Side-chain replacements in a nanobody designed against a Shewanella algae toxin

The target was a type II toxin-antitoxin system RelE/ParE family toxin from Shewanella algae, or possibly one domain of it.

Target sequence: MNMNYSVVWEDDGVSDRLQHIEHLFENAGEAVAVKANNKVSSATDLLSASPYMGVGWSGKGRRLNIPALKISLFYSVDDEMKEVRISRMLHNSIRL

Starting nanobody, numbered sequentially along the chain: QVQLQESGGGLVQAGGSLRLSCAASGNISSFSIMGWYRQAPGKEREFVASITSDGGTDYADSVKGRFTISRDNAKNTVYLQMNSLKPEDTAVYYCAVYNDDDDDDVGPSLYWGQGTQVTVSS

In silico complex, binder last:
């Protein structure tokens, strides 16, 4: 039985998510933006249940690619606090 | 819509080796992550190893240097070579696949196999 981790969006991640969704709303319409935001929520629900599902990235950080959106979530896992902390959400063309 | 079949588990003496296989059928994207998890009786399921379609690997600290994950993309099959096995490695090993099938209304999914028992006797 897996315990769910809390998903915590850090300030930069919140800003990244809002910017992405606003861009879609302005350029592709509300239906596209809503579907994109729902896919992000679905991905974080999976991380809540399986925090190590993504791949290792730079140091202790981790990355989960969401191919349908061409974005990646960058996150860390705090096993003591049972948290998945989303630090960034960036288009896959953007290098970190 | 992804189906997973593990094989290769069994009973082995400490210090021995086993090779697990997991064949995936259905729609597997080129961005999938395949991996192995394990669960001992009375414990939480824990991550063991994962591999991306382009070969990037990740391992739990407890298995680094002893276990090797590999993947055959043409067969949609992931393998776990387990060497220098210890009684502490005794668990049910589950294959898992993270996949996004690009369906309009379906987000990414994590699929699980039914598990294969690995028992390491002292």
């Amino acid at each position: 039985m897996n315990m769910n981790y809390s998903v915590v969006w850090e300030d930069d991640g919140v800003s990244d998510r809002l910017q992405h969704i606003e861009h879609l709303f302005e350029n592709a319409g509300e239906a596209v933006a809503v579907k994109a935001n729902n896919k992000v929520s679905s991905a974080t629900d999976l991380l809540s249940a399986s925090p190590y599902m993504g791949v290792g990235w730079s140091g202790k950080g981790r990355r989960l690619n969401i191919p349908a959106l061409k974005i990646s979530l960058f996150y860390s896992v705090d096993d003591e606090m049972k948290e998945v902390r989303i630090s960034r959400m960036l288009h896959n063309s953007i290098r970190l | 819509q992804v189906q997973l079949q593990e094989s290769g588990g069994g009973l082995v003496q400490a210090g021995g080796s086993l090779r697990l296989s997991c064949a995936a059928s259905g729609n597997i994207s080129s961005f999938s992550i395949m991996g192995w998890y394990r669960q001992a009786p009375g414990k939480e399921r824990e991550f063991v190893a994962s591999i991306t379609s382009d070969g990037g690997t990740d391992y739990a600290d407890s298995v680094k240097g002893r276990f090797t994950i590999s993947r055959d993309n043409a067969k949609n099959t992931v393998y776990l070579q387990m060497n220098s096995l210890k009684p502490e490695d005794t668990a049910v090993y589950y294959c898992a696949v993270y996949n996004d099938d690009d369906d309009d209304d379906v987000g990414p999914s994590l699929y699980w196999g039914q598990g294969t028992q690995v028992t390491v006797s002292s």

All structures and binding effects described here were computed, and none was measured.

1. Owing to G107P/P108L in CDR3, the predicted complex became much stronger than with the starting binder. P108 had rested against target helix residues A43 and L46, whereas L108 lay against K39, S42 and A43 and hydrogen-bonded to S42 through its backbone. This suggests a use for the backbone NH that proline lacks. Position 107 remained marginal, and the binder shifted, losing the salt bridge between its D58 and target R62. Both replacements entered the running best.

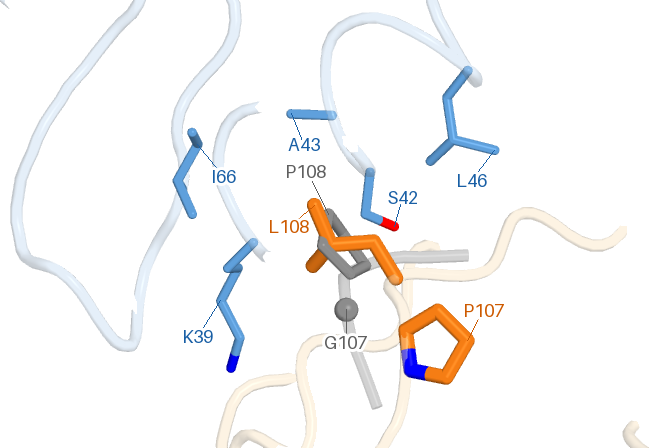
G107P/P108L near target K39, S42, A43 and L46, with old side chains in gray, new ones in orange and target residues in blue. Dashes in these pictures mark polar contacts in a single prediction; a bond that most other predictions lack is treated as absent in the text.

2. Put simply, F31L/D100M/L108D was predicted to make the binder stick far less tightly than the running best. Binder F31, in CDR1, and D100 had both contacted target P67 and A68, and D100 had paired with target K39. The variant could not be placed reliably. A charge at the largely nonpolar site of L108 may have been costly, but the replacements were not separated.

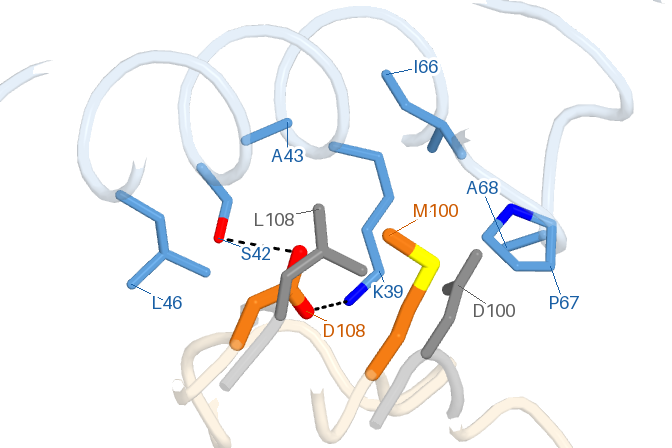
D100M and L108D with target K39, A43, P67 and A68.

3. D100E/L108P/L110M likely disfavored complex formation, by a wide predicted margin. No dependable binding arrangement emerged. Glutamate kept the charge at binder position 100 but lengthened the side chain, proline removed the backbone NH at 108, and methionine displaced a leucine that had lain against target L46 and M53. Any of these could have contributed.

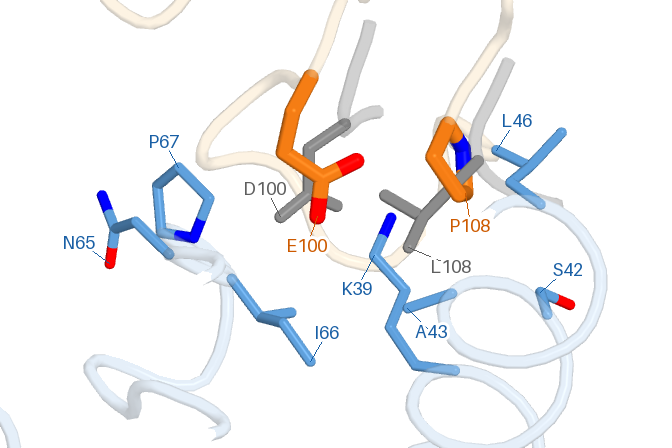
D100E and L108P with target K39, S42, L46 and P67.

4. The F31P/D105Q/P107S variant, modelled with the target, appeared to be a much weaker binder. It gave up the aromatic ring beside target P67 and A68, and the charge with which binder D105 had paired with target K35. P107 had only grazed target S42. Its position on the target was uncertain, leaving the cause unresolved.

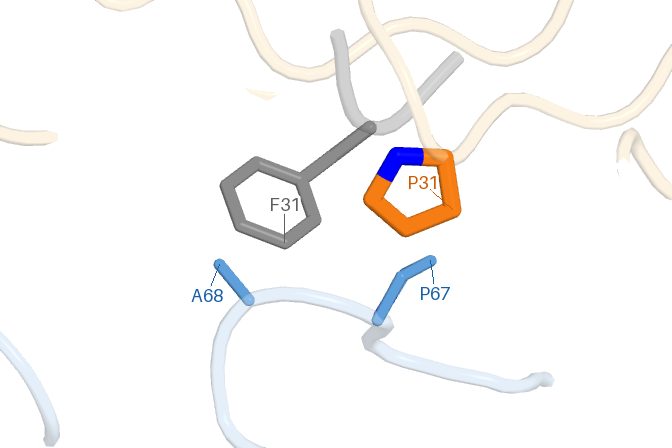
F31P beside target P67 and A68.

5. Introducing F31Y/D100N/L108I gave looser predicted binding. Binder Y31 kept contact with target P67 but not A68. N100 lost the salt bridge to target K39 and hydrogen-bonded to the backbone of N65 instead of A68. I108 reached target L46 but lost the hydrogen bond to S42. The binder shifted and recovered several starting contacts, including its D58 salt bridge to target R62, which apparently did not compensate.

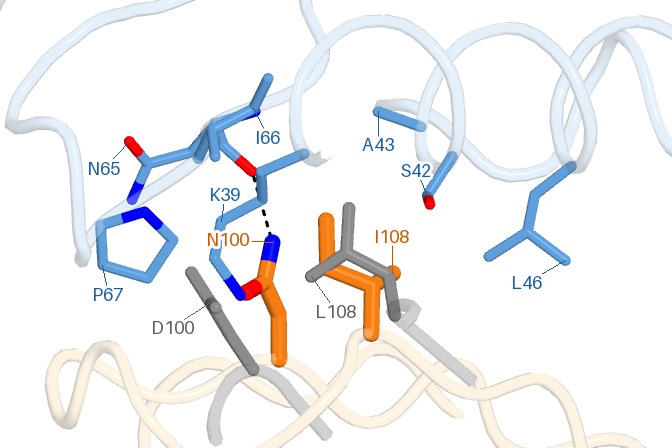
D100N and L108I with target K39, S42, L46, N65 and P67.

6. With L110P, the binder was expected to bind far less tightly. L110, in CDR3, had covered the hydrophobic target residues L46 and M53, and the variant had no well-defined placement. Proline's shorter reach or its constraint on the backbone could account for this.

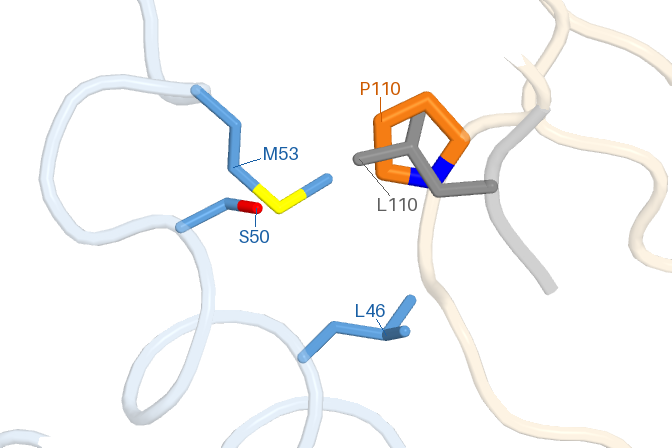
L110P, laid onto the earlier design's pose, near target L46, S50 and M53.

7. Owing to N99Q/D100A/D101T in CDR3, the modelled complex strengthened. Binder A100 stayed against target P67 but gave up the K39 salt bridge and the A68 hydrogen bond. T101 lost the backbone hydrogen bond that D101 had made to target K39, and Q99 only brushed P67. These contacts do not explain the gain. Reduced repulsion within the aspartate-rich loop may have helped, as may the separation of binder E44 from the like-charged target D79. All three replacements joined the running best.

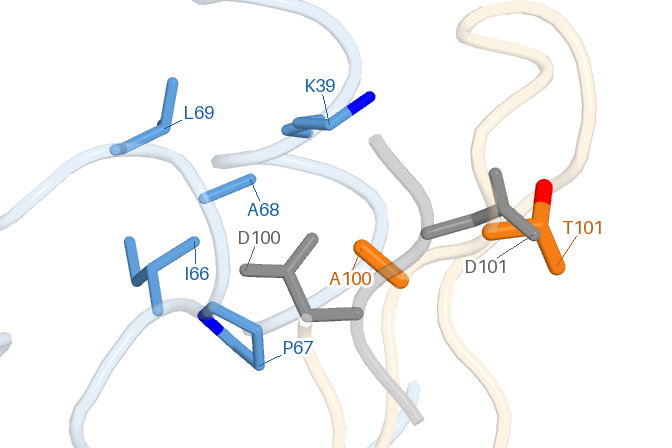
D100A and D101T with target K39, P67 and A68.

8. Put simply, D104Y was predicted to make the binder stick more tightly. D104, in CDR3, had touched target K35 and formed a salt bridge with K39. Y104 settled among target V32, K35, A36, A68 and L69, hydrogen-bonded to the backbone of V32 and A36, and used its own backbone to bond to K39. A large ring with a polar tip appeared to suit this mostly nonpolar site better than a small charge. It was carried into the running best.

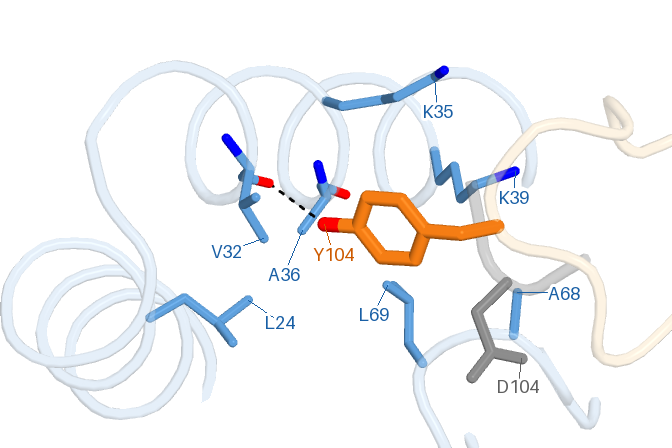
D104Y, with the old binder laid onto the new pose, among target V32, K35, A36, K39, A68 and L69.

9. I33L/P107A likely disfavored complex formation, and the predicted loss was large. Binder I33, in CDR1, had fitted against target G54 and V55, while P107 scarcely reached K39. The variant lacked a trustworthy pose. Altered branching at 33 and a more flexible loop at 107 were both plausible causes.

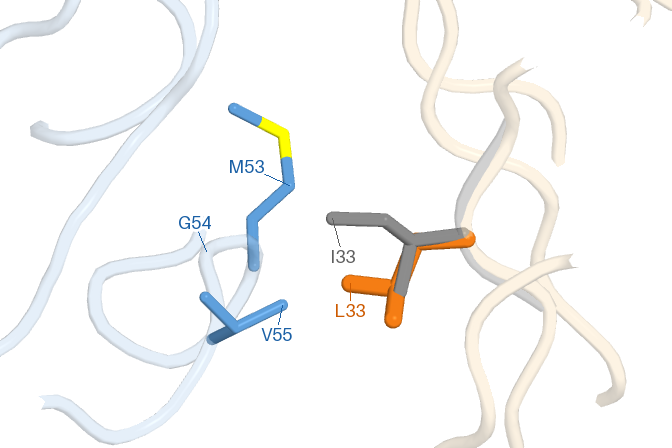
I33L, laid onto the earlier design's pose, beside target M53, G54 and V55.

10. The L108P variant, modelled in the complex, appeared to bind much more weakly. In the running best, binder L108 now lay against target A43 and I66, whereas proline contacted L46 instead. This reversion isolated the advantage of leucine over proline in this design, probably reflecting its longer hydrophobic reach or freer backbone.

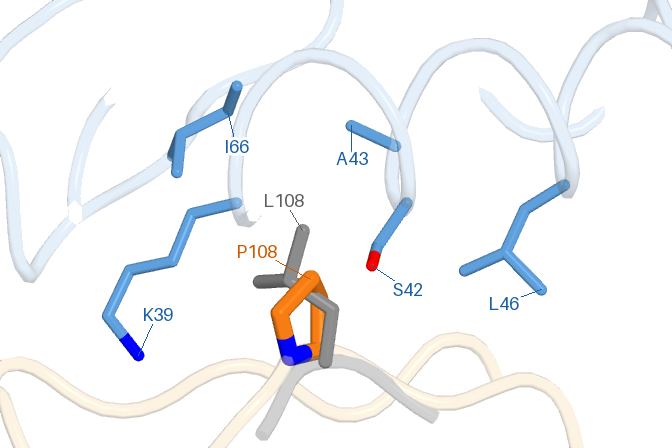
L108P with target A43, L46 and I66.

11. Introducing F31Y/Y98K gave far looser predicted binding. Binder Y98, in CDR3, had nestled against target L46, M53 and L64 and hydrogen-bonded to the backbone of N65, while F31 had touched P67. No reliable complex was obtained. Lysine's charge seemed poorly matched to that hydrophobic patch, although F31Y may also have contributed.

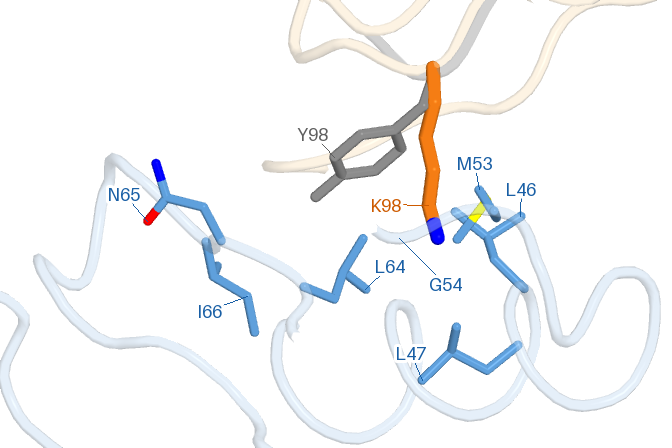
Y98K, laid onto the earlier design's pose, near target L46, M53, L64 and N65.

12. With Y98N, the binder was expected to bind much less tightly. N98 touched target M53 and hydrogen-bonded to its backbone, but no longer reached L46, L64 or N65. Binder Y104 also lost its contacts with target V32 and its packing against A36. The ring at 98 thus appeared both to fill the patch and to steady the loop farther along.

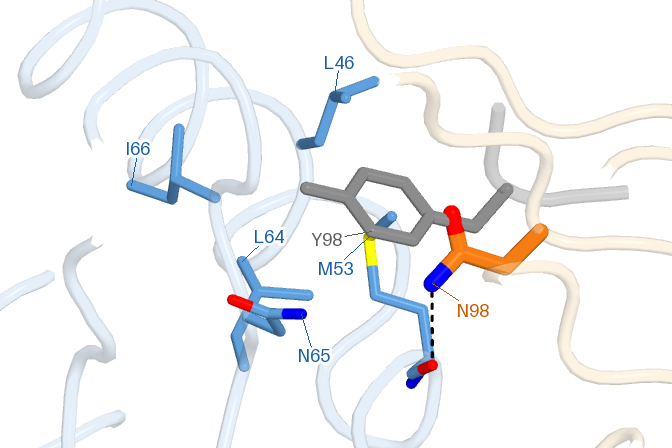
Y98N with target L46, M53, L64 and N65.

13. Owing to S109V, the predicted complex weakened sharply, and the binder's placement became uncertain. Binder S109 had made only glancing contact with target L46, so lost contacts do not explain the result. A branched side chain may have disturbed the shape of CDR3 between L108 and L110.

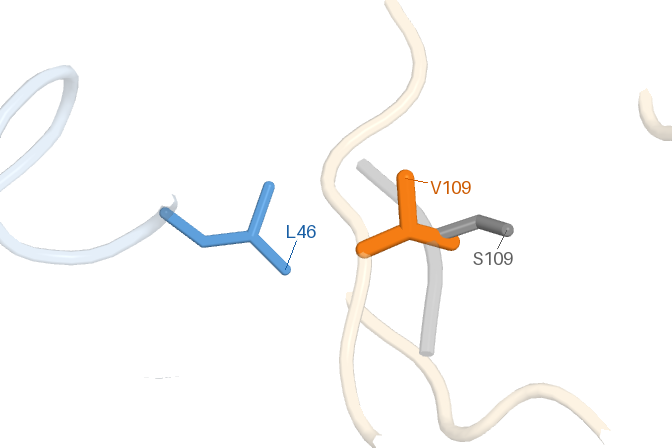
S109V, laid onto the earlier design's pose, beside target L46.

14. Put simply, Y104R/L108F/L110M was predicted to make the binder stick far less tightly. The variant yielded no convincing pose. It exchanged the tyrosine for a positive charge near target K35 and K39, enlarged the side chain facing A43 and I66, and altered the one on M53. Repulsion and crowding were possible, but could not be told apart.

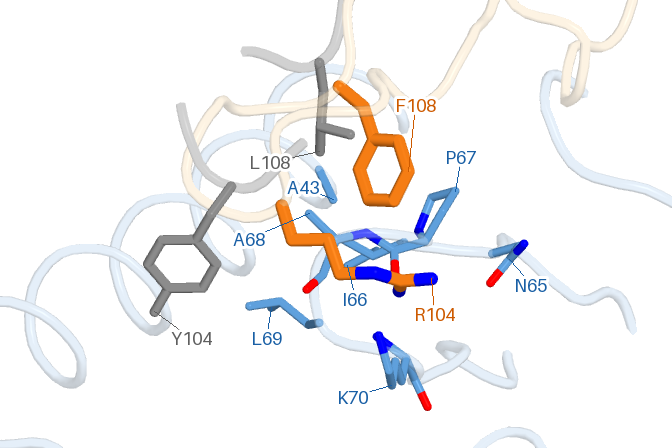
Y104R and L108F, laid onto the earlier design's pose, near target A43, I66, A68 and L69.

15. Y98E likely disfavored complex formation, with a large predicted loss. The binder could not be positioned with confidence. Glutamate offered a charge where tyrosine had covered target L46, M53 and L64. Together with the asparagine and lysine variants, this pointed to a need for nonpolar bulk at binder position 98.

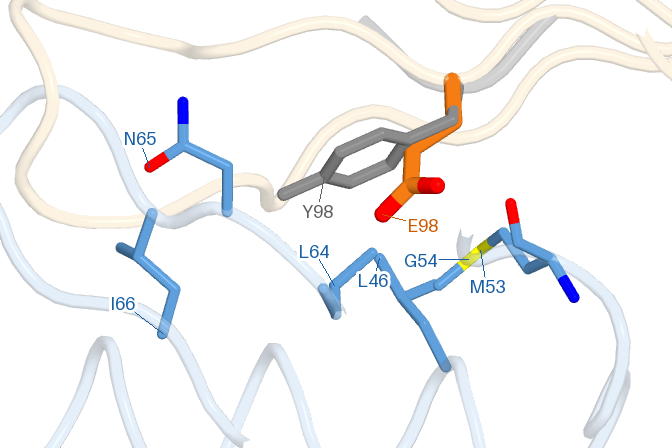
Y98E, laid onto the earlier design's pose, near target L46, M53, L64 and N65.

16. The V106F variant, modelled with the target, seemed a far weaker binder and had no settled placement. Binder V106, in CDR3, had hydrogen-bonded to target K39 through its backbone. Phenylalanine could in principle keep that bond, so its bulk may instead have crowded the target helix or distorted the loop.

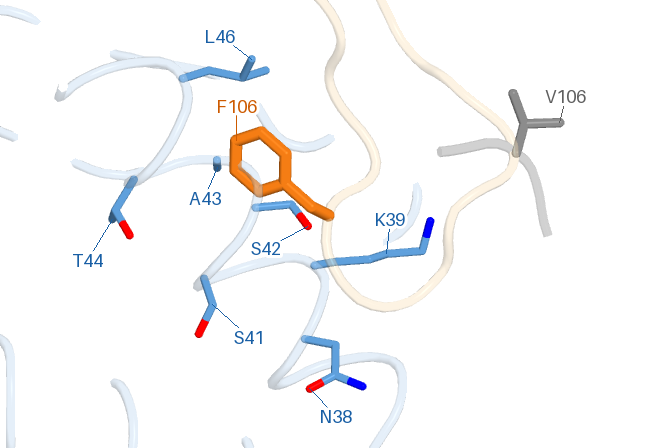
V106F, laid onto the earlier design's pose, near target N38, K39, S42 and A43.

17. Introducing D58N/T101D/S109R gave much looser predicted binding. In CDR2, D58 had regained its salt bridge to target R62 in the running best, and neutral N58 only skimmed V55, G56 and R62. D101 kept the backbone hydrogen bond that T101 by now made with target A68, and R109 stayed marginal at L46. Binder L108 gained contact with target K39, while Y104 lost its packing against V32. The lost salt bridge was a plausible cause, but was not isolated.

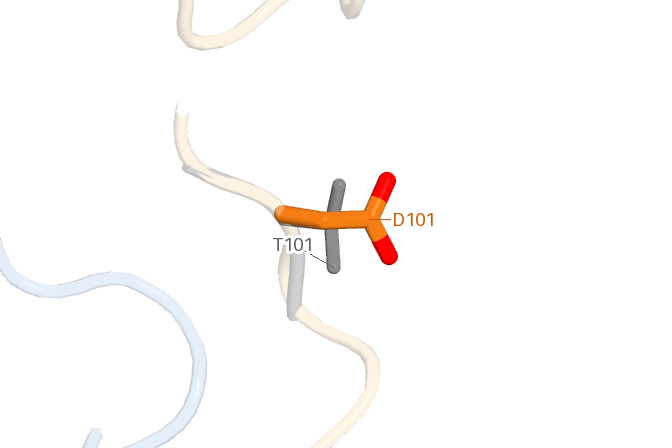
T101D, with no target residue close enough to be drawn.

The best design overall came from trial 8. It carried N99Q/D100A/D101T/D104Y/G107P/P108L, had a confidently modelled interface, and was predicted to bind far better than the starting nanobody.

Final sequence: QVQLQESGGGLVQAGGSLRLSCAASGNISSFSIMGWYRQAPGKEREFVASITSDGGTDYADSVKGRFTISRDNAKNTVYLQMNSLKPEDTAVYYCAVYQATDDYDVPLSLYWGQGTQVTVSS

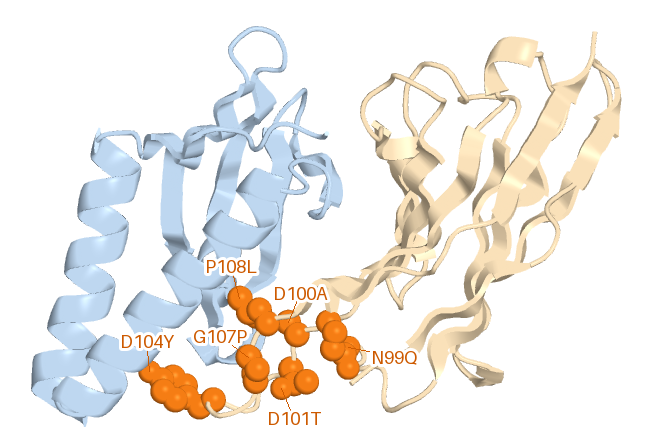
The final complex, with the target in pale blue, the binder in pale orange and side chains that differ from the start as orange spheres.

Against this target, the predictions favored an interface carried mainly by hydrophobic and aromatic CDR3 side chains. Single replacements supported tyrosine at binder position 98 against target L46, M53 and L64, and tyrosine at 104 among V32, A36, A68 and L69, each also hydrogen-bonding to the target backbone. They likewise supported leucine at 108 against target A43 and I66, and at 110 against M53. Less directly supported were binder F31 and A100 on target P67, I33 on G54 and V55, and the salt bridges from binder D58, D105 and E44 to target R62, K35 and K82, respectively. The predictions argued against small polar or charged residues at 98, proline at 108 or 110, an aromatic ring in place of V106, and valine in place of S109.